# Substitutions in a minibinder against bis(5'-nucleosyl)-tetraphosphatase

The target was bis(5'-nucleosyl)-tetraphosphatase (symmetrical) from Eubacteriales.

Target sequence: MNVKEARELAQKSMSKNRFQHTLGVVEMARKLAGLNAIELEKTLLAAYLHDLAKEVPLERQVELAREWGLLKYPEDETAPYVLHGPLAAYWLEKEKGLSPEIGAAIAHHTLGVPGMSRLEMLIYSADLVEPNRDFPEVDKLREALYDDLEKGTLACMEHTLNYLKQTKQIIHPLTLITYEDLKRRI

Starting binder sequence: MKVTLERFIADADKVTPPEAKAEYEKFKAWLLKDRPGASSEEVFELMMLYKALVYNATGESSDSLNDFF

The predicted pose of the binder on its target:
């Protein structure tokens, strides 16, 4: 699958508003890839494809994730906003021959994973700070990412953890593990 | 069913809400009654297309802000 095919698949697989977000992630990911000498094709493929499953009905996401053996934590069923990455990665690898490296960046873009690659950090962060985001802290997070991808990603993860705490949402244990792992490595 | 959904999504600006709802009901009926033999991978692909159709036809957004964080 090339970048043009990925763009076309993303555009037909989501609402216009979701695709506008996807274009924003592509724009931010392109900038971060250039600043960090990360391969552009892999970056654009992951960015275009990261949200393919976002608009699949939530109950169906859980059923498919169970069938495909993607449920790893009890929280995967109680905070199912985290399954669209793993679902898309599984389907893209199996049905479209997507490389596991690109699939990993898609699969881990909402929760992270211990030992995140630079591509995984890039996609995680671009999703949070893409140009259409307008929350108060977003410009500060963008500047941190432009300065240092790893430190900026840590700041992005800290922002998400604080948001989940303030809104009394479930904090998935994998995000906590990833945050502590990245914090130790910097 | 896939070809029908793809056509409606490609022409979403020309699709009225009643037309989009009619296609939604056909997909729902297929999913619940007529899909024996479809692989879970095919069901997943159709679910991606189905949700895009509903959002484009109703003006609803997937931008539930809580789903981004």

All structures and binding outcomes here were computed, with no affinity measurements to back them.

## Phe44 to Val and Asp63 to Thr

Changing binder Phe44 to Val and Asp63 to Thr was predicted to be harmful. Phe44, on helix 3, had nestled among target Ala53, Leu64, Trp68, Leu87 and Trp91, while loop residue Asp63 only grazed target Asn17. The variant could not be placed reliably on the target, so its contacts were unknown. Valine may have underfilled this hydrophobic pocket, although the substitutions were not tested separately.

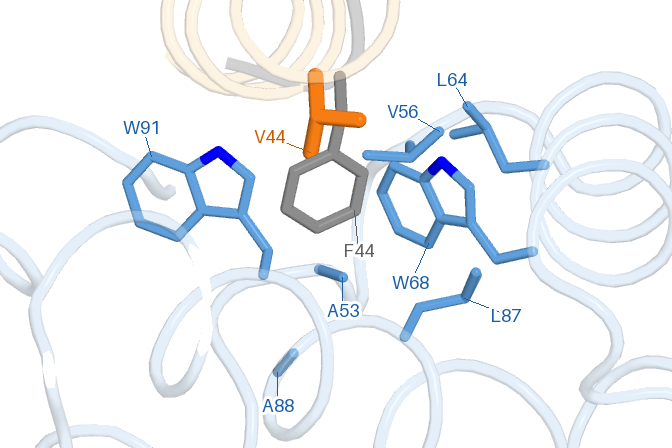
Phe44 to Val among target Ala53, Leu64, Trp68, Leu87 and Trp91, with the old side chain gray, the new one orange and target residues blue. Here and below, any dashes link polar atoms that lie close in one sampled model; a bond that most other predictions lack is treated as absent in the text.

## Phe44 to Tyr and Lys51 to Leu

Computed binding went down when the parent sequence, still the starting design, received Phe44 to Tyr and Lys51 to Leu. Binder Lys51, also on helix 3, had rested against target Glu55. No dependable pose emerged. Tyrosine may have pushed a polar hydroxyl into the nonpolar pocket, or branched leucine may have fitted poorly beside the glutamate.

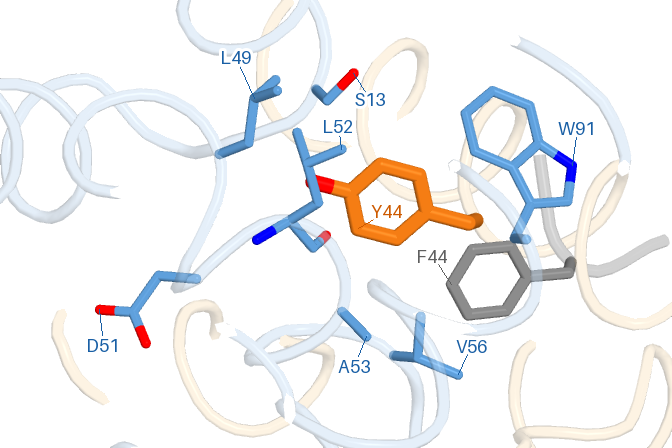
Phe44 to Tyr, overlaid on the parent pose, near target Leu52, Ala53, Val56 and Trp91.

## Tyr50 to Phe

The variant with Tyr50 to Phe in helix 3 was expected to be a weaker binder. Tyr50 had made no persistent contact with the target, yet removing its hydroxyl left the binding mode uncertain. The contacts did not explain this result.

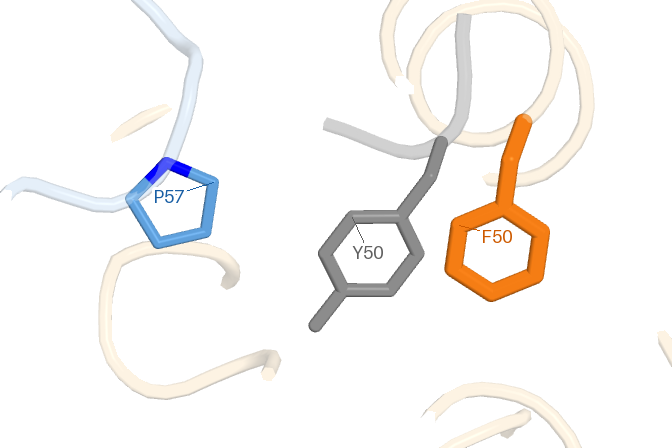
Tyr50 to Phe near target Pro57.

## Glu41 to Trp

On its own, binder Glu41 to Trp was predicted to be harmful. Early in helix 3, Glu41 had formed a salt bridge with target Lys94 and a backbone hydrogen bond to target Trp91, while lying close to the target's like-charged Glu95. The new complex was too uncertain to interpret. Losing the salt bridge or adding a bulky ring probably outweighed any relief from repulsion.

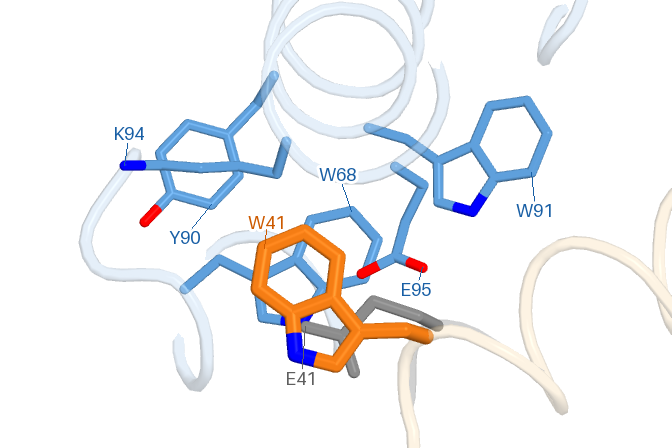
Glu41 to Trp beside target Trp68, Tyr90, Trp91, Lys94 and Glu95.

## Phe44 to Leu and Met48 to Asp

With Phe44 to Leu and Met48 to Asp in the binder, computed binding went down. Met48, a helical turn beyond Phe44, had lain against target Ser13, Leu52 and Trp91. The variant had no trustworthy placement. Burying aspartate's charge is costly and leucine offers less surface than phenylalanine, so either substitution could have disrupted this largely hydrophobic patch.

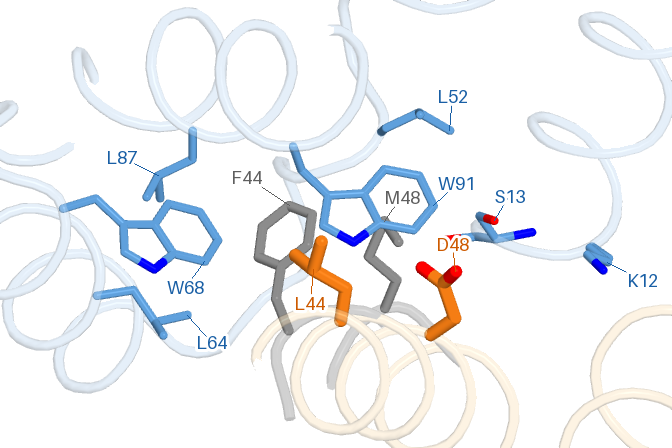
Phe44 to Leu and Met48 to Asp, overlaid on the parent pose, with target Ser13, Leu52, Leu64, Trp68 and Trp91.

## Glu41 to Asp and Ser62 to Phe

Combining Glu41 to Asp with Ser62 to Phe was expected to give a weaker binder. The binder's loop residue Ser62 had hydrogen bonded to target Glu55 and, through its backbone, to target Arg18. New contacts could not be assigned. Phenylalanine lacks serine's hydroxyl, and the shorter aspartate may have struggled to reach target Lys94, so both were plausible causes.

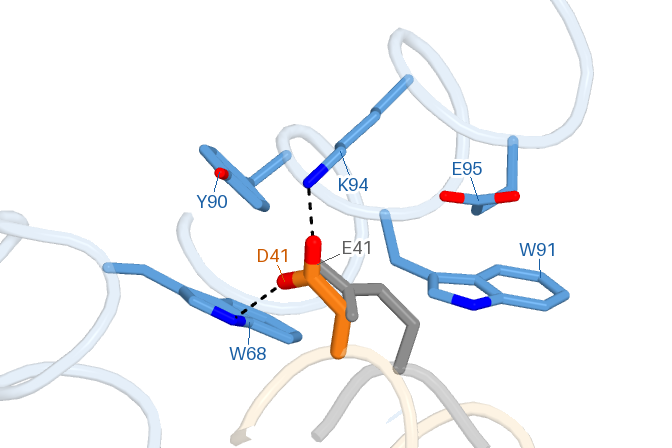
Glu41 to Asp near target Trp91, Lys94 and Glu95.

## Ser40 to His and Phe44 to Tyr

The binder substitutions Ser40 to His and Phe44 to Tyr were together predicted to be harmful. Ser40, on helix 3, had touched and hydrogen bonded to target Trp68, part of the pocket around binder Phe44. No clear binding mode remained. Enlarging both side chains may have crowded this end of the helix.

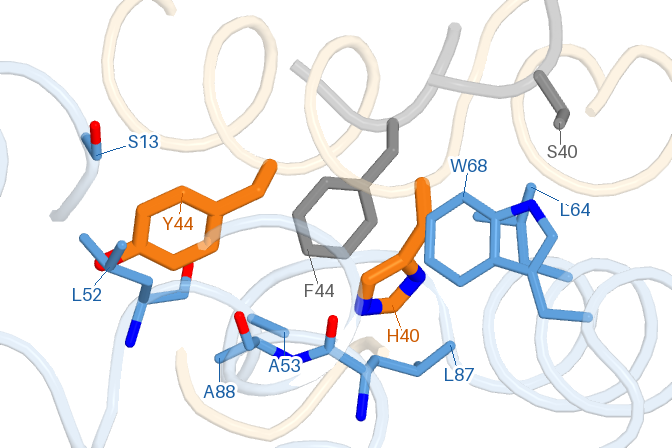
Ser40 to His and Phe44 to Tyr, overlaid on the parent pose, with target Ala53, Leu64, Trp68 and Leu87.

## Ser40 to His and Ser61 to Asn

Pairing binder Ser40 to His with Ser61 to Asn sent computed binding down. Ser61, in the loop, had hydrogen bonded to target Asn17, as binder Ser40 had to target Trp68. The variant's position was unresolved. Both replacements can form hydrogen bonds, but perhaps not at the short reach that suited serine.

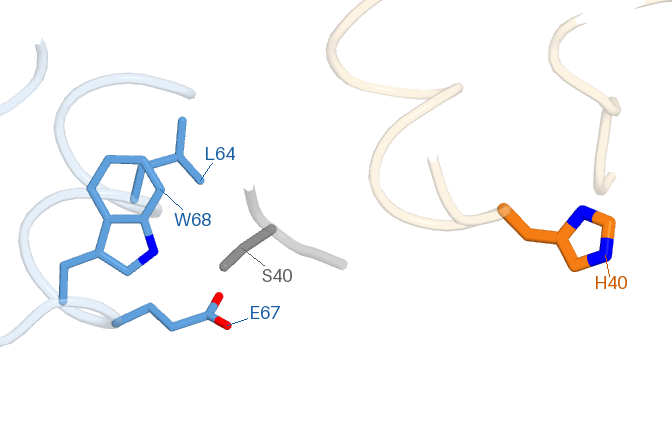
Ser40 to His, overlaid on the parent pose, beside target Leu64, Glu67 and Trp68.

## Glu41 to Ala and Asp63 to Leu

A variant carrying Glu41 to Ala and Asp63 to Leu was expected to be a weaker binder. It yielded no reliable complex. Alanine could not keep the salt bridge to target Lys94, which seemed a likelier cause than altering binder Asp63's marginal contact, although the pairing left this open.

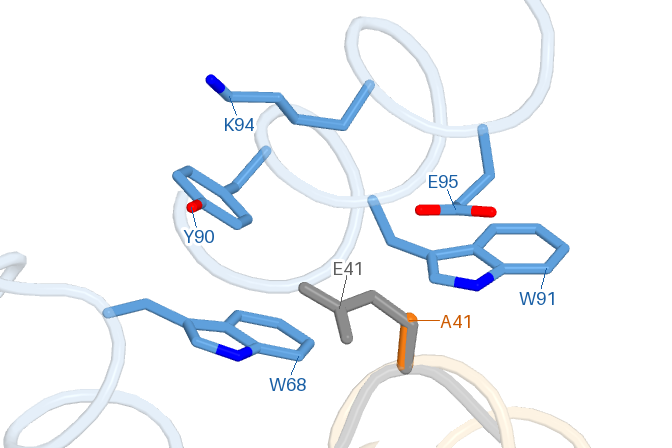
Glu41 to Ala near target Tyr90, Trp91, Lys94 and Glu95.

## Glu45 to Asp and Met48 to Phe

Computed binding went down with Glu45 to Asp and Met48 to Phe, leaving the starting design as the parent sequence. Both original residues had leaned on target Trp91 from the binder's helix 3, and the variant's contacts were uncertain. Although charge and hydrophobicity were conserved, a shorter acid or a rigid ring may have matched the surface less well.

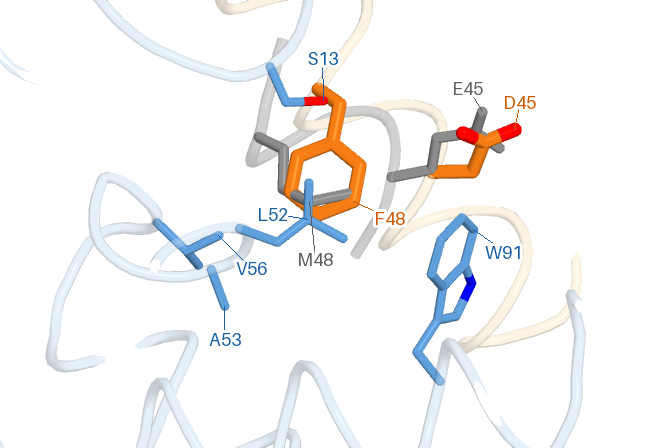
Glu45 to Asp and Met48 to Phe with target Ser13, Leu52 and Trp91.

## Lys51 to Ala

The single substitution Lys51 to Ala was expected to make a much stronger binder, and this variant became the parent sequence. Alanine still touched target Glu55. Lysine had formed no salt bridge there despite its opposite charge, so trimming it may have let the helix settle at little cost.

Elsewhere, binder Val3 gained contact with target Leu64 and a backbone hydrogen bond to target Glu67, and the like-charge pairing of binder Glu41 with target Glu95 disappeared. Less favorably, binder Arg7 approached target Arg60, while binder Ser40 and Tyr55 lost packing against target Trp68 and Ser15, respectively. These scattered changes suggested an adjustment across the interface.

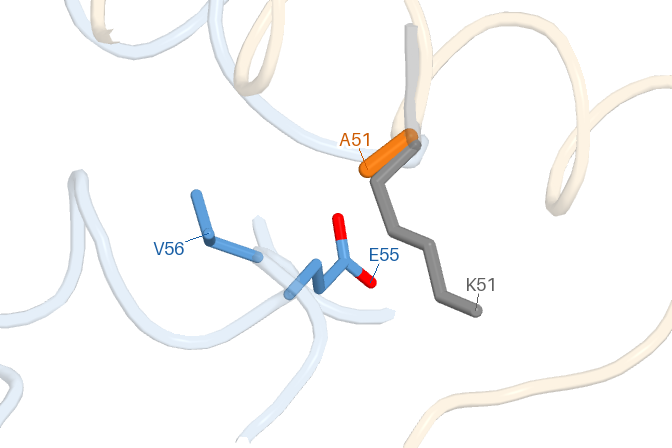
Lys51 to Ala beside target Glu55 and Val56.

## Glu45 to Lys and Ala51 to Glu

Introducing Glu45 to Lys and Ala51 to Glu into the new parent sequence was predicted to be very harmful. These positions had contacted target Trp91 and Glu55, respectively, and no credible pose survived. Glutamate at 51 may have restored bulk while repelling target Glu55, though the charge reversal at 45 could also have contributed.

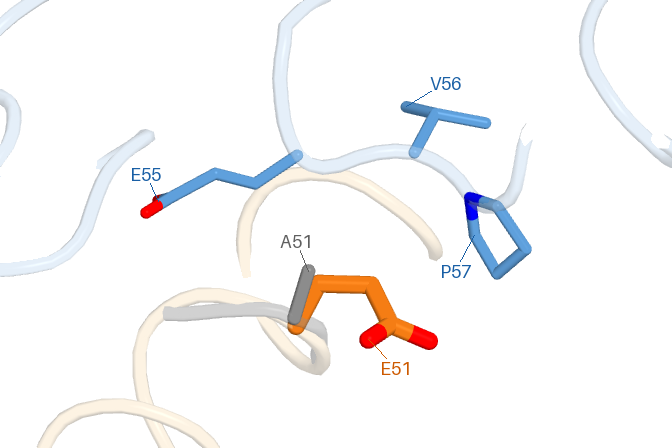
Ala51 to Glu near target Glu55, Val56 and Pro57.

## Lys14 to Arg and Leu46 to Phe

Computed binding went up with binder Lys14 to Arg in helix 1 and Leu46 to Phe in helix 3, and both entered the parent sequence. Neither position consistently touched the target before or after, and binder Phe69 lost a backbone hydrogen bond to target Lys54. The contacts therefore did not account for the gain, and neither substitution could be credited alone.

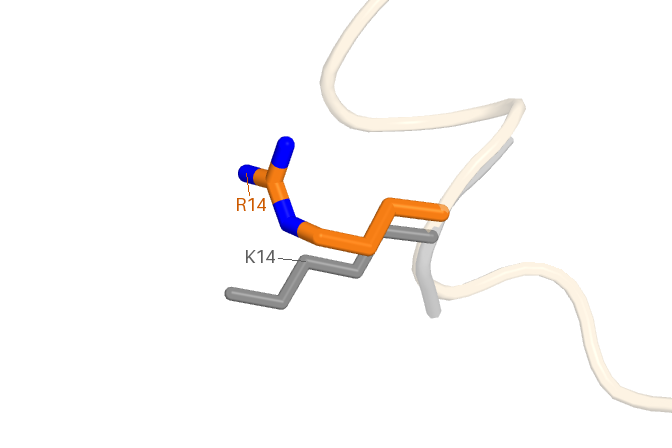
Lys14 to Arg, with no target residue close enough to be drawn.

## Leu65 to Glu

In the binder's loop, Leu65 to Glu was predicted to be harmless but brought no gain, and was not kept. Leucine had brushed target Tyr163 and Gln169, whereas glutamate brushed only Tyr163. Binder Asp63 gained a salt bridge to target Arg18, perhaps worth little because water competes for such pairs.

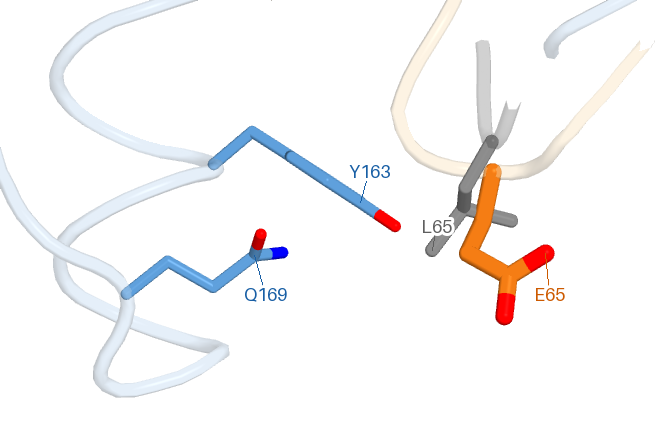
Leu65 to Glu near target Tyr163 and Gln169.

## Lys21 to Arg

Computed binding stayed about level with Lys21 to Arg in the binder's helix 2, so the parent sequence was retained. Neither side chain engaged the target steadily. Binder Phe69 regained its backbone hydrogen bond to target Lys54 while binder Ser62 lost its hydrogen bond to target Glu55, possibly an even trade.

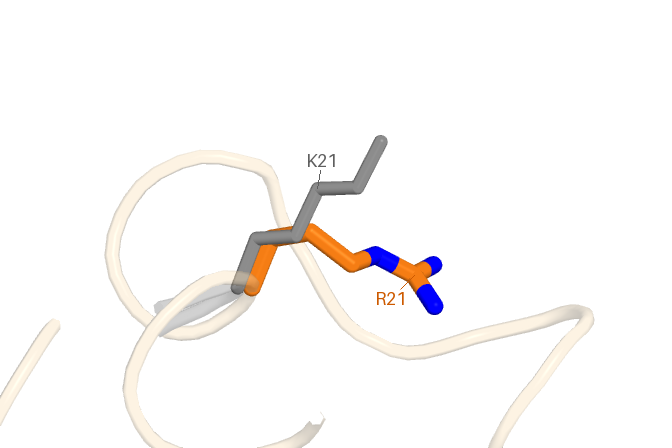
Lys21 to Arg, with no target residue near enough to show.

## Met47 to Lys and Ala51 to Leu

With Met47 to Lys and Ala51 to Leu, the variant was expected to be a much weaker binder. Met47, on helix 3, had lain against target Val56 and Arg60, and binder Ala51 against target Glu55. The new arrangement could not be established. Lysine may have repelled that arginine, and leucine may have reintroduced unwanted bulk at 51.

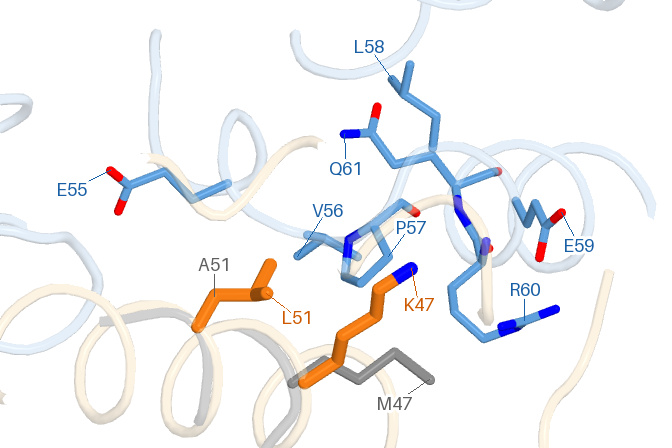
Met47 to Lys and Ala51 to Leu, overlaid on the parent pose, with target Glu55, Val56, Pro57 and Arg60.

## Asp63 to Ser

Binder Asp63 to Ser was predicted to be essentially neutral and was not carried forward. The aspartate's faint contact with target Arg18 vanished, as did the hydrogen bond from binder Ser62 to target Glu55, while binder Phe68 gained contact with target Phe135. The charge at this loop position appeared dispensable.

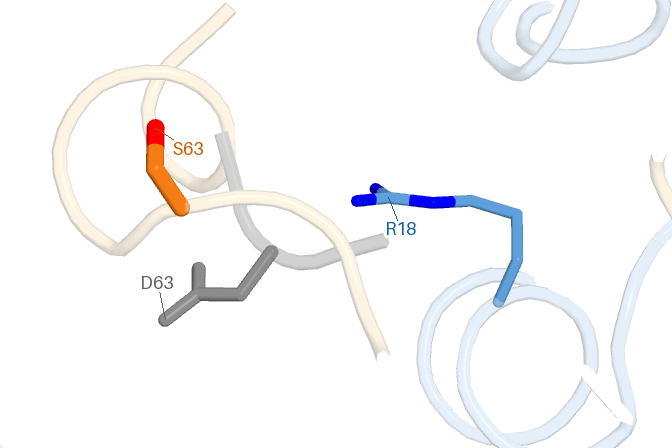
Asp63 to Ser near target Arg18.

## Asn66 to Asp

Changing Asn66 to Asp in the binder's loop left computed binding about the same, and the parent sequence stood. Asparagine had only skimmed target Arg133, whereas aspartate made a backbone hydrogen bond to it and a salt bridge with target Arg18. Binder Phe69 also reached target Thr160. The cost of desolvating a charge, along with binder Ser62 losing its hydrogen bond to target Glu55, may have offset these additions.

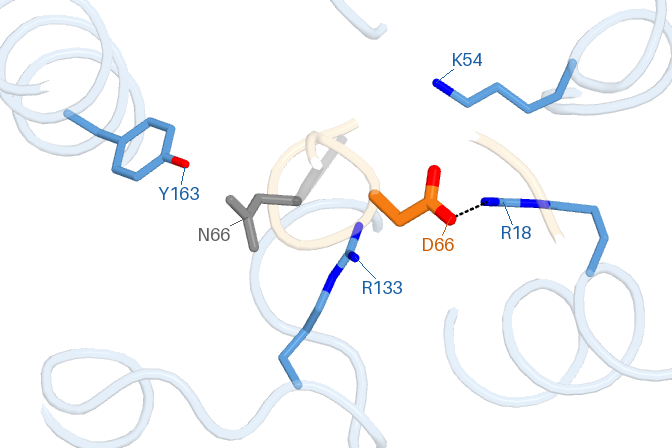
Asn66 to Asp among target Arg18, Lys54, Arg133 and Tyr163.

## The design with Lys14 to Arg, Leu46 to Phe and Lys51 to Ala

The best design overall carried Lys14 to Arg, Leu46 to Phe and Lys51 to Ala. It was expected to be a much stronger binder than the starting design, and its interface was modelled with confidence.

Final binder sequence: MKVTLERFIADADRVTPPEAKAEYEKFKAWLLKDRPGASSEEVFEFMMLYAALVYNATGESSDSLNDFF

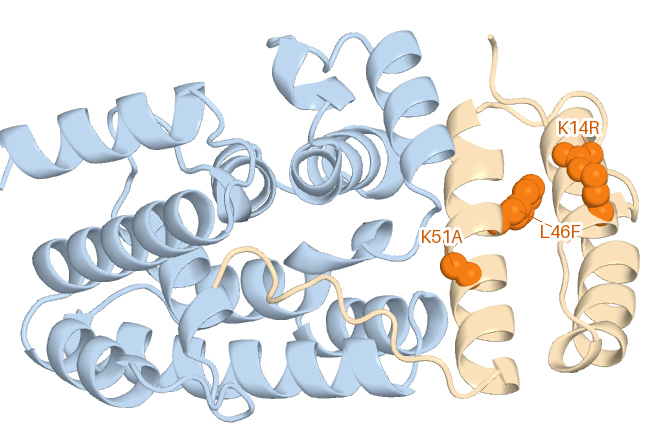
The whole final complex, with the target pale blue, the binder pale orange and the side chains that differ from the start as orange spheres.

## What this target wanted from a binder

The predictions favored an interface built on binder helix 3. Phe44 occupied the target's hydrophobic pocket of Ala53, Leu64, Trp68, Leu87 and Trp91, supported by the binder's flexible, nonpolar Met47 and Met48. Nearby, they favored a small hydrogen-bonding serine at 40 against target Trp68, a glutamate at 41 reaching target Lys94, and a glutamate at 45 against target Trp91. Most of these preferences were inferred from paired substitutions. The clearest isolated gain came from a small side chain, alanine, at 51 facing target Glu55.

At the edges, binder Arg7 and Asp11 formed salt bridges with target Glu63 and Arg60, respectively, and binder Asp67 with target Arg18 and Arg133, though these positions were never varied. The predictions also favored binder Tyr50, and Arg14 together with Phe46, despite their lack of steady target contacts.

The results argued against resizing the side chain at 44, placing charge at 47 or 48, replacing the glutamate at 41, or putting bulk or negative charge at 51. Extra salt bridges from the binder's C-terminal loop brought no clear predicted benefit.